Interviewer: The target is a homolog of the co-chaperone HscB from Gammaproteobacteria: MDISKNFFELFALPVSFQIDPIKLSERYLDLQKTLHPDRHAHLSDRERRLSEQYTAYLNEAVTTLKTPLPRAQYLLKLHGFDTASESSVAIDPVFLMQQMELREQLEEIPDQADPFEALDELSEEVEAMLARLRIEFEERYIAQAYEPAVALVRKMQFLEKLALEVENLEDRLDD

The starting design is a 64-residue minibinder: SLLELKEQALAVGNRVLARKLQREIDEVEENGYSEEKLNDQLDFIKPDIEDLDFNYAQYKKEKQ

Co-folded model of the target and the binder:
């Protein structure tokens, strides 16, 4: 296991927010195949433990790169910016007010005449906000504006939580 | 195409995405095609499309 390689290099992918998910998938499979040696019956305990550690490392890498928010956090981590430990750091007050309004809308959905229509509208609004943040993140990252990019990641974290709550409500209403 | 993406979503068992794609298909059939509107809608669900591409690549390998 080469600790001098980052996750993008592990999969032979460019270090970039945009990735080719098909190449990621195929290269993950290729690397997993190297974990199936010809002589499985003769692996030592040490060799088996190393194989398990490598498998866990591959799974961490693919999970990190596979979805936009963990990928963005990892990209910033490569440049020395930590986005995981300070979820309580002050966020733009206008954004926080908007979040409170969206959560009030979510709470009102079960009482509406057509809850599924209201849910679809809220879901689309949240997805549109996330799409804009992903575009802005990439622009700031390419421009090497890493501190503004950290602020965008924190906004994405709030919206991803809200998106999950919308999905959970949708599941409850389908019951 | 939207239909091809929907068929891929069903093949990998992602029924939520298949339903989202069906809603987009219905929108196009009812209100007509707009490249700008379609691209905006696909941008909204781009991570879902990327996840589909990842999983569909696995599905294709398993069927070979």
């Amino acid at each position: 296991m080469d600790i001098s390689k980052n996750f993008f290099e592990l999969f032979a992918l460019p270090v970039s927010f945009q990735i080719d998910p098909i190449k990621l998938s195929e290269r993950y499979l290729d690397l997993q195949k190297t974990l199936h040696p010809d002589r499985h019956a003769h692996l030592s305990d040490r060799e088996r433990r190393l194989s398990e550690q490598y498998t866990a490392y591959l799974n961490e890498a693919v999970t990190t790169l596979k979805t936009p928010l963990p990928r963005a956090q990892y990209l910033l981590k490569l440049h020395g910016f930590d986005t995981a430990s300070e979820s309580s750091v002050a966020i733009d007050p206008v954004f926080l007010m908007q979040q409170m309004e969206l959560r009030e809308q979510l709470e009102e959905i079960p009482d509406q005449a057509d809850p599924f229509e209201a849910l679809d509208e809220l879901s689309e609004e949240v997805e549109a906000m996330l799409a804009r943040l992903r575009i802005e993140f990439e622009e700031r990252y390419i421009a090497q504006a890493y501190e503004p990019a950290v602020a965008l990641v924190r906004k994405m974290q709030f919206l991803e939580k809200l998106a999950l709550e919308v999905e959970n409500l949708e599941d409850r209403l389908d019951d | 195409s939207l239909l091809e993406l929907k068929e891929q979503a069903l093949a990998v068992g992602n029924r939520v995405l298949a339903r989202k794609l069906q809603r987009e298909i219905d929108e196009v059939e009812e209100n007509g095609y707009s490249e700008e509107k379609l691209n905006d809608q696909l941008d909204f669900i781009k991570p879902d499309i990327e996840d589909l591409d990842f999983n569909y690549a696995q599905y294709k390998k398993e069927k070979q």

How does it sit?

Designer: Mainly along its third helix. Binder F54 nestles among target L24, S25, V62 and K66, while F44 rests on target A128, and P47 on target P68 and R134. Binder R19, K20, E50 and D51 form salt bridges with target E170, E127, R71 and K66, respectively. All structures and binding outcomes here are computed, not measured.

Interviewer: Call the best binder so far the template. If D40E is the only difference from it, does binding remain the same?

Designer: No, it is predicted to increase. Neither aspartate nor the longer glutamate keeps a steady hold on the target from this third-helix position, so the contacts don't explain the gain. The variant becomes the template.

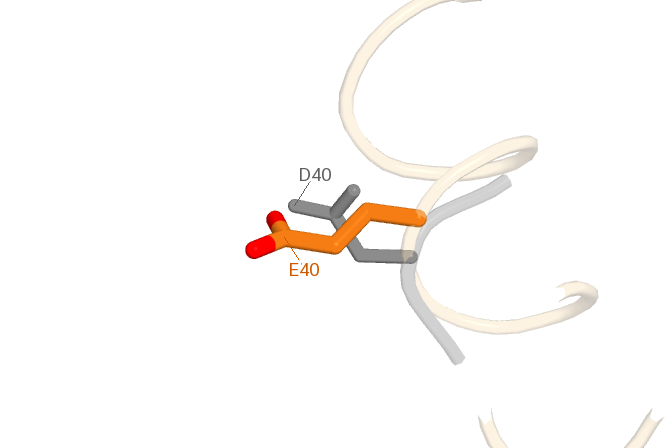
D40E, with the old side chain gray and the new orange; target residues, blue in close-ups, are too distant to appear. The close-ups each come from a single predicted structure, whose polar contacts are dashed; a bond that most other predictions lack is treated as absent in the text.

Interviewer: Can you tell me whether I45P makes this a weaker binder?

Designer: Yes, far weaker in the prediction, so I45 stays. The isoleucine only grazes target E127, yet with proline no reliable binding arrangement emerges. Proline lacks the backbone hydrogen a helix needs, so it probably distorts the third helix.

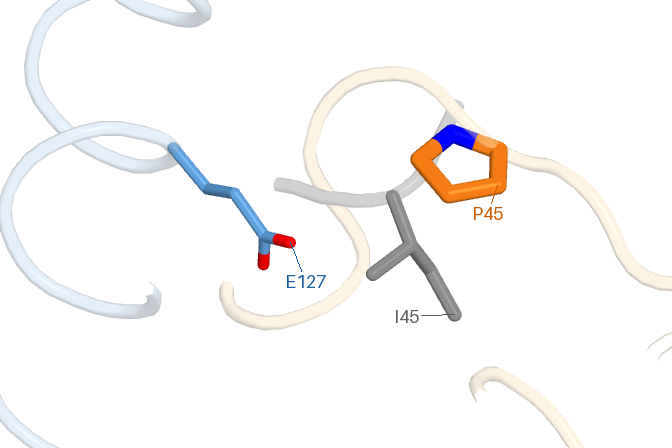
I45P overlaid on the template's pose, beside target E127.

Interviewer: What's F44R+F54Y+A57I likely to do to binding?

Designer: It is predicted to diminish it greatly, and the template stands. These third-helix positions normally meet target A128, the pocket around V62, and I22, respectively, but the variant cannot be placed with confidence. A charge at 44 or a hydroxyl at 54 may suit those nonpolar contacts poorly, though no replacement is isolated.

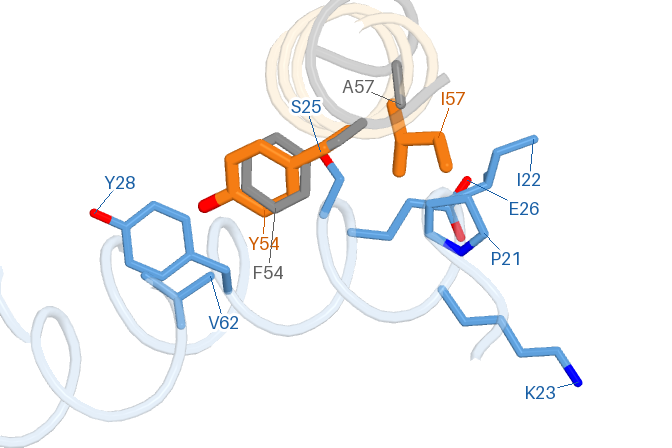
F54Y and A57I overlaid on the template's pose, near target I22, S25, Y28 and V62.

Interviewer: Would one anticipate F44D+D51L+K61E binding less well than the template?

Designer: Yes, much weaker binding is predicted, with no dependable pose, so it is dropped. Aspartate puts a charge where F44 covers target A128, and leucine cannot keep D51's salt bridge to target K66. Either could hurt, and the charge reversal beside target L29 can't be judged separately.

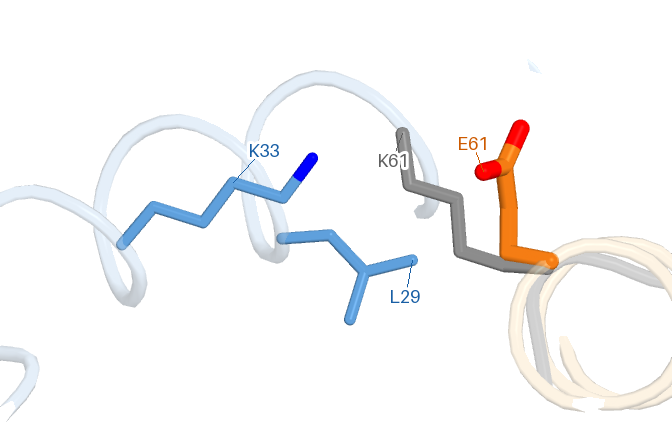
K61E overlaid on the template's pose, with target L29 and K33.

Interviewer: Would K20H+R23N+P47M outcompete the template for the target?

Designer: No, it is predicted to lose heavily and is set aside. In the template's second helix, K20 pairs with target E127 and R23 brushes target D120, while P47 fits against target P68 and R134. The variant's placement is uncertain, perhaps because it loses positive charge or the compact proline ring.

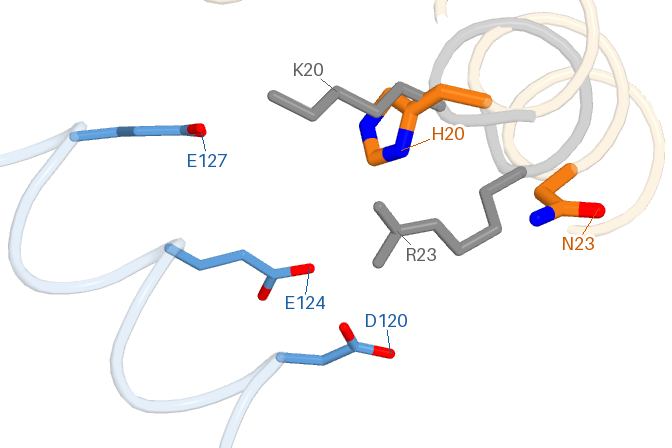
K20H and R23N overlaid on the template's pose, facing target D120, E124 and E127.

Interviewer: Hypothetically, would E27G+K61E make binding worse or better?

Designer: Neither, by prediction, so the template stays. Position 27, in the second helix, has no lasting target contact either way, and E61 leans on target L29 as the lysine does. Binder Q58 gains a hydrogen bond to target S25 while D43 loses its backbone bond to target R134, possibly an even trade.

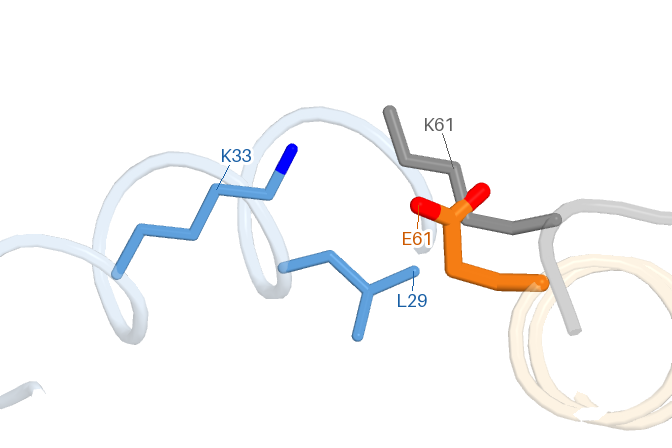
K61E beside target L29 and K33.

Interviewer: If D43A+E50D+Q58E is the only difference, does binding stay the same?

Designer: No, it is expected to fall sharply, and the variant is discarded. In the template's third helix, D43 bonds through backbone to target R134, E50 meets target P21 and R71, and Q58 lies against target L29. Disturbing all these together may be too much, but without a credible pose the cause is unclear.

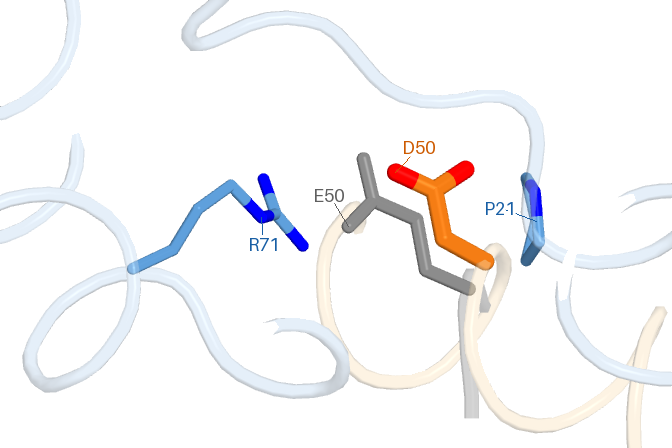
E50D overlaid on the template's pose, near target P21 and R71.

Interviewer: Might you tell me if R23K weakens the binder?

Designer: Not weaker, just about equivalent in the prediction. The second-helix arginine only skims target D120, whereas lysine forms salt bridges with target D120 and E124. Such surface pairs may add little because water competes for the charges. The template keeps R23.

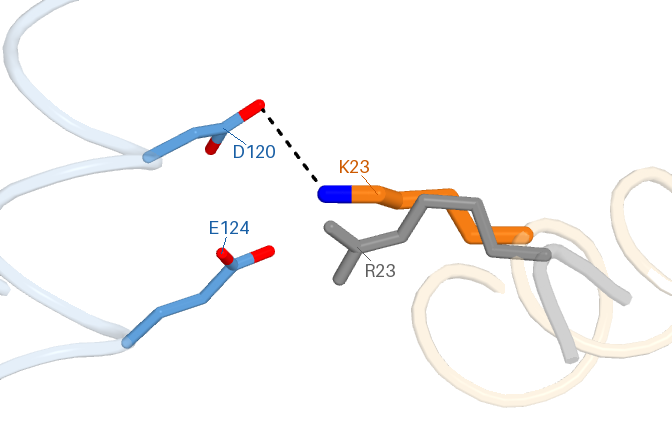
R23K with target D120 and E124.

Interviewer: What is K20R+D43Y+Q58W likely to do?

Designer: Diminish binding severely, by prediction, so it isn't kept. The original residues engage target E127, R134 and L29, respectively, and the variant has no convincing modelled fit. Arginine preserves the charge, but the large aromatics might crowd the third helix's contacts. Their individual effects are unknown.

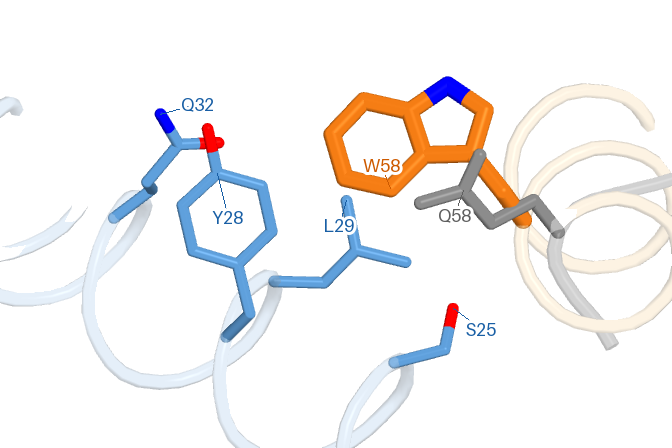
Q58W among target S25, Y28, L29 and Q32.

Interviewer: Should one anticipate poorer binding from F44I+E50D?

Designer: No, better binding is predicted. I44 touches target E127 as well as A128 and makes a backbone hydrogen bond to target R134. The shorter D50 stays on target P21 but gives up the salt bridge to R71, and binder K46 loses its bond to target Q18. Branched isoleucine may fit better than a flat ring, though neither replacement is isolated. Both enter the template.

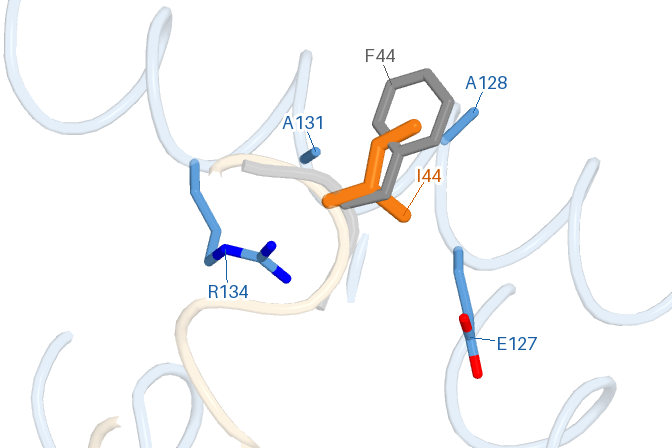
F44I against target E127, A128, A131 and R134.

Interviewer: Would D50Q outcompete this template?

Designer: No, it is predicted to lose, so D50 remains. Glutamine still contacts target P21, and binder K46 regains target Q18, but D43's backbone bond to target R134 disappears. A short acidic side chain may seat this stretch of helix better than a longer, neutral one.

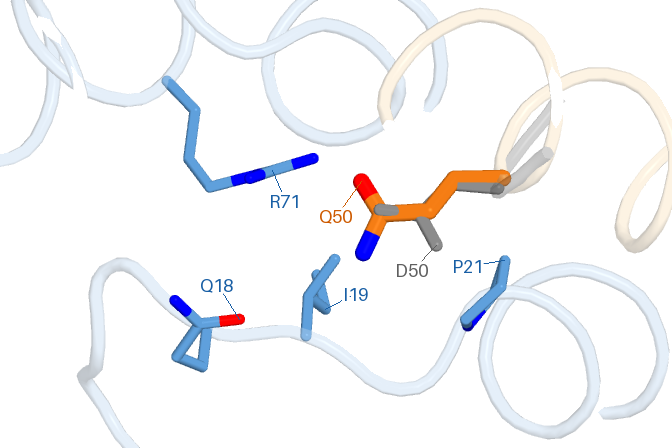
D50Q near target Q18, I19, P21 and R71.

Interviewer: Hypothetically, is K20Y+R23K+D53S worse or better?

Designer: Far worse by prediction, with no trustworthy placement, and the template holds. Tyrosine cannot keep K20's salt bridge to target E127, and serine offers less surface than D53 to target P21 and I22. R23K alone looks neutral on an earlier template, which casts suspicion on the other two.

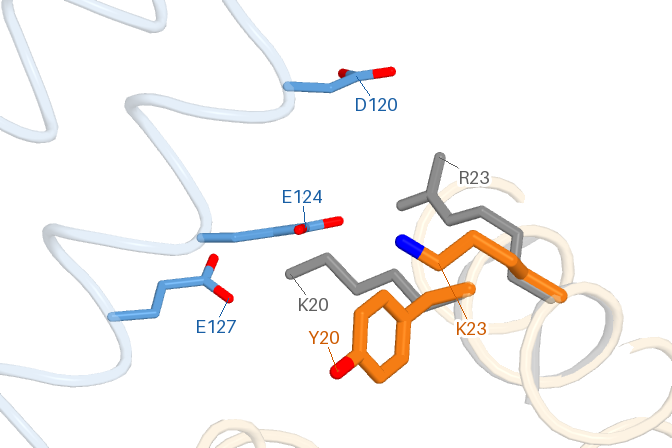
K20Y and R23K overlaid on the template's pose, opposite target D120, E124 and E127.

Interviewer: With F54W as the only difference, does binding remain the same?

Designer: No, computed binding decreases greatly, so F54 stays. Tryptophan still meets target L24, S25, V62 and K66 and adds Y28, but the backbone hydrogen bond to S25 is lost. The larger ring probably keeps the helix from seating closely. Touching more residues need not mean fitting better.

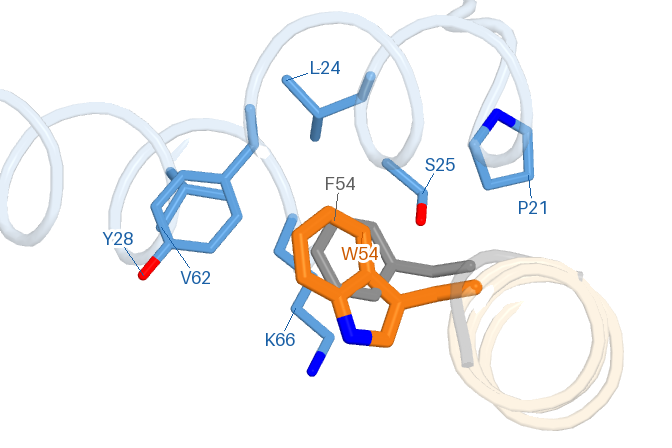
F54W among target L24, S25, Y28, V62 and K66.

Interviewer: I wonder whether Y33W+D43E+A57V makes a weaker binder.

Designer: Not weaker; predicted stronger, in fact, and all three join the template. Where A57 reaches only target I22, valine also covers S25 and E26. E43 preserves the backbone bond to target R134, loop position 33 has no stable contact before or after, and binder D53 slips off target I22. Valine's extra bulk plausibly fills spare room, but the gain belongs to the set.

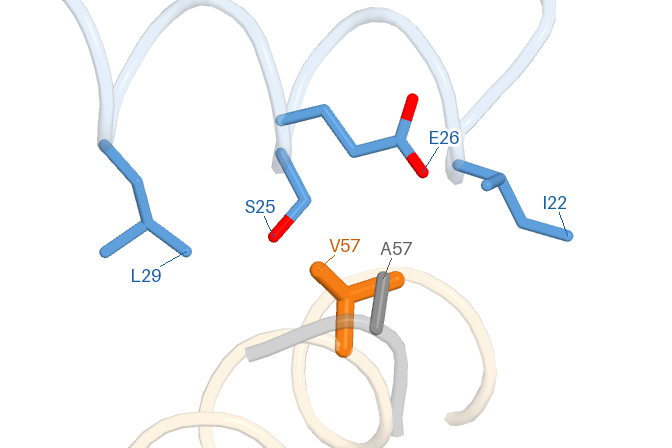
A57V beside target I22, S25, E26 and L29.

Interviewer: What's the likely effect of E24I+D53L+K61E?

Designer: Enhanced binding is predicted, and this becomes the template. L53 spans target P21 and I22, where aspartate meets only P21. E61 keeps target L29 and adds a salt bridge to K33, while second-helix position 24 still lacks a steady partner. Binder E43 gains target I135, although K20 and R23 lose their bridges to target E127 and D120, and I44 its backbone bond to target R134. Leucine seems well matched to its nonpolar patch, and K61E brings no predicted gain alongside E27G, but that doesn't isolate the cause.

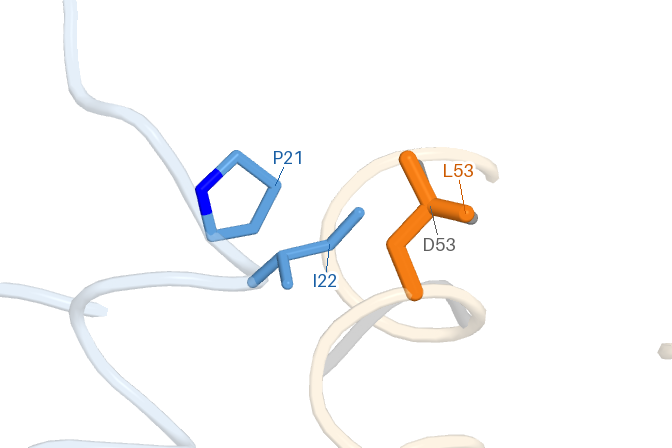
D53L against target P21 and I22.

Interviewer: Would one expect I44T+F54S to bind less well?

Designer: Yes, far weaker binding is predicted, so neither is adopted. Binder I44 lies on target E127 and A128, and F54 fills its pocket, now including target Y28. Smaller, polar side chains presumably strip both patches of hydrophobic contact, and no well-defined complex emerges.

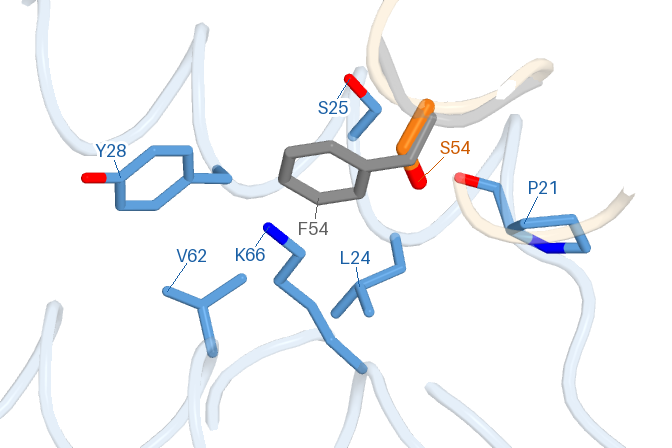
F54S overlaid on the template's pose, among target L24, S25, Y28, V62 and K66.

Interviewer: Would Q58I outcompete the template?

Designer: Plausibly not; they look evenly matched in the prediction. Isoleucine keeps the contact with target L29 but loses glutamine's hydrogen bond to target S25, while binder I44 recovers its backbone bond to target R134. These may offset each other, and Q58 stays.

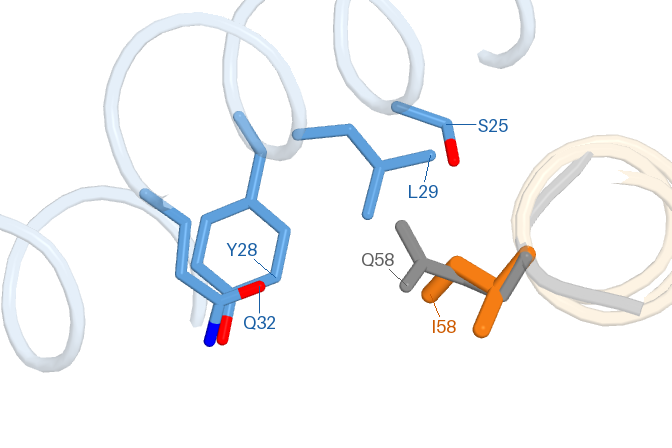
Q58I near target S25, Y28, L29 and Q32.

Interviewer: Which design is best overall?

Designer: The one carrying E24I+Y33W+D40E+D43E+F44I+E50D+D53L+A57V+K61E. It is predicted to bind far better than the start, with a confidently modelled interface: SLLELKEQALAVGNRVLARKLQRIIDEVEENGWSEEKLNEQLEIIKPDIDDLLFNYVQYKEEKQ

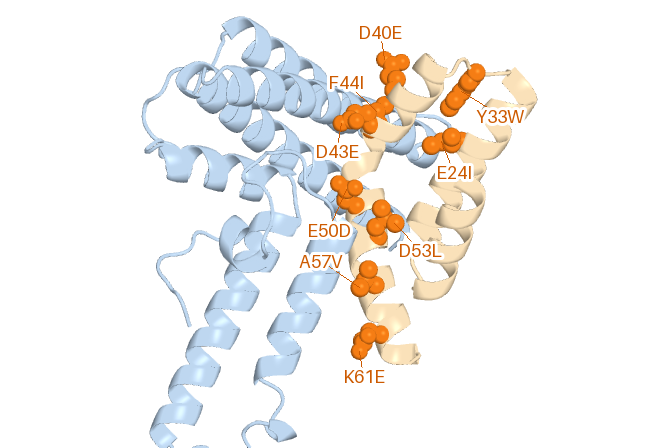
The final complex, with the target pale blue, the binder pale orange and side chains that differ from the start as orange spheres.

Interviewer: So what does this target want from a binder?

Designer: The predictions favor a third helix with closely fitted hydrophobic side chains. The clearest case is phenylalanine at 54, among target L24, S25, Y28, V62 and K66. The favored design also sets leucine at 53 and valine at 57 around target I22, isoleucine at 44 on target A128, and proline at 47 on target P68 and R134. Acidic residues accompany them: aspartate rather than glutamine at 50, with D51 and E61 facing target K66 and K33. Apart from 50 and 54, these preferences rest on grouped replacements.

The predictions argue against proline at 45 and tryptophan at 54 and, less directly, against polar replacements at 44 or 54. Positions 23 and 58 tolerate lysine and isoleucine, respectively, and extra salt bridges alone need not improve predicted binding.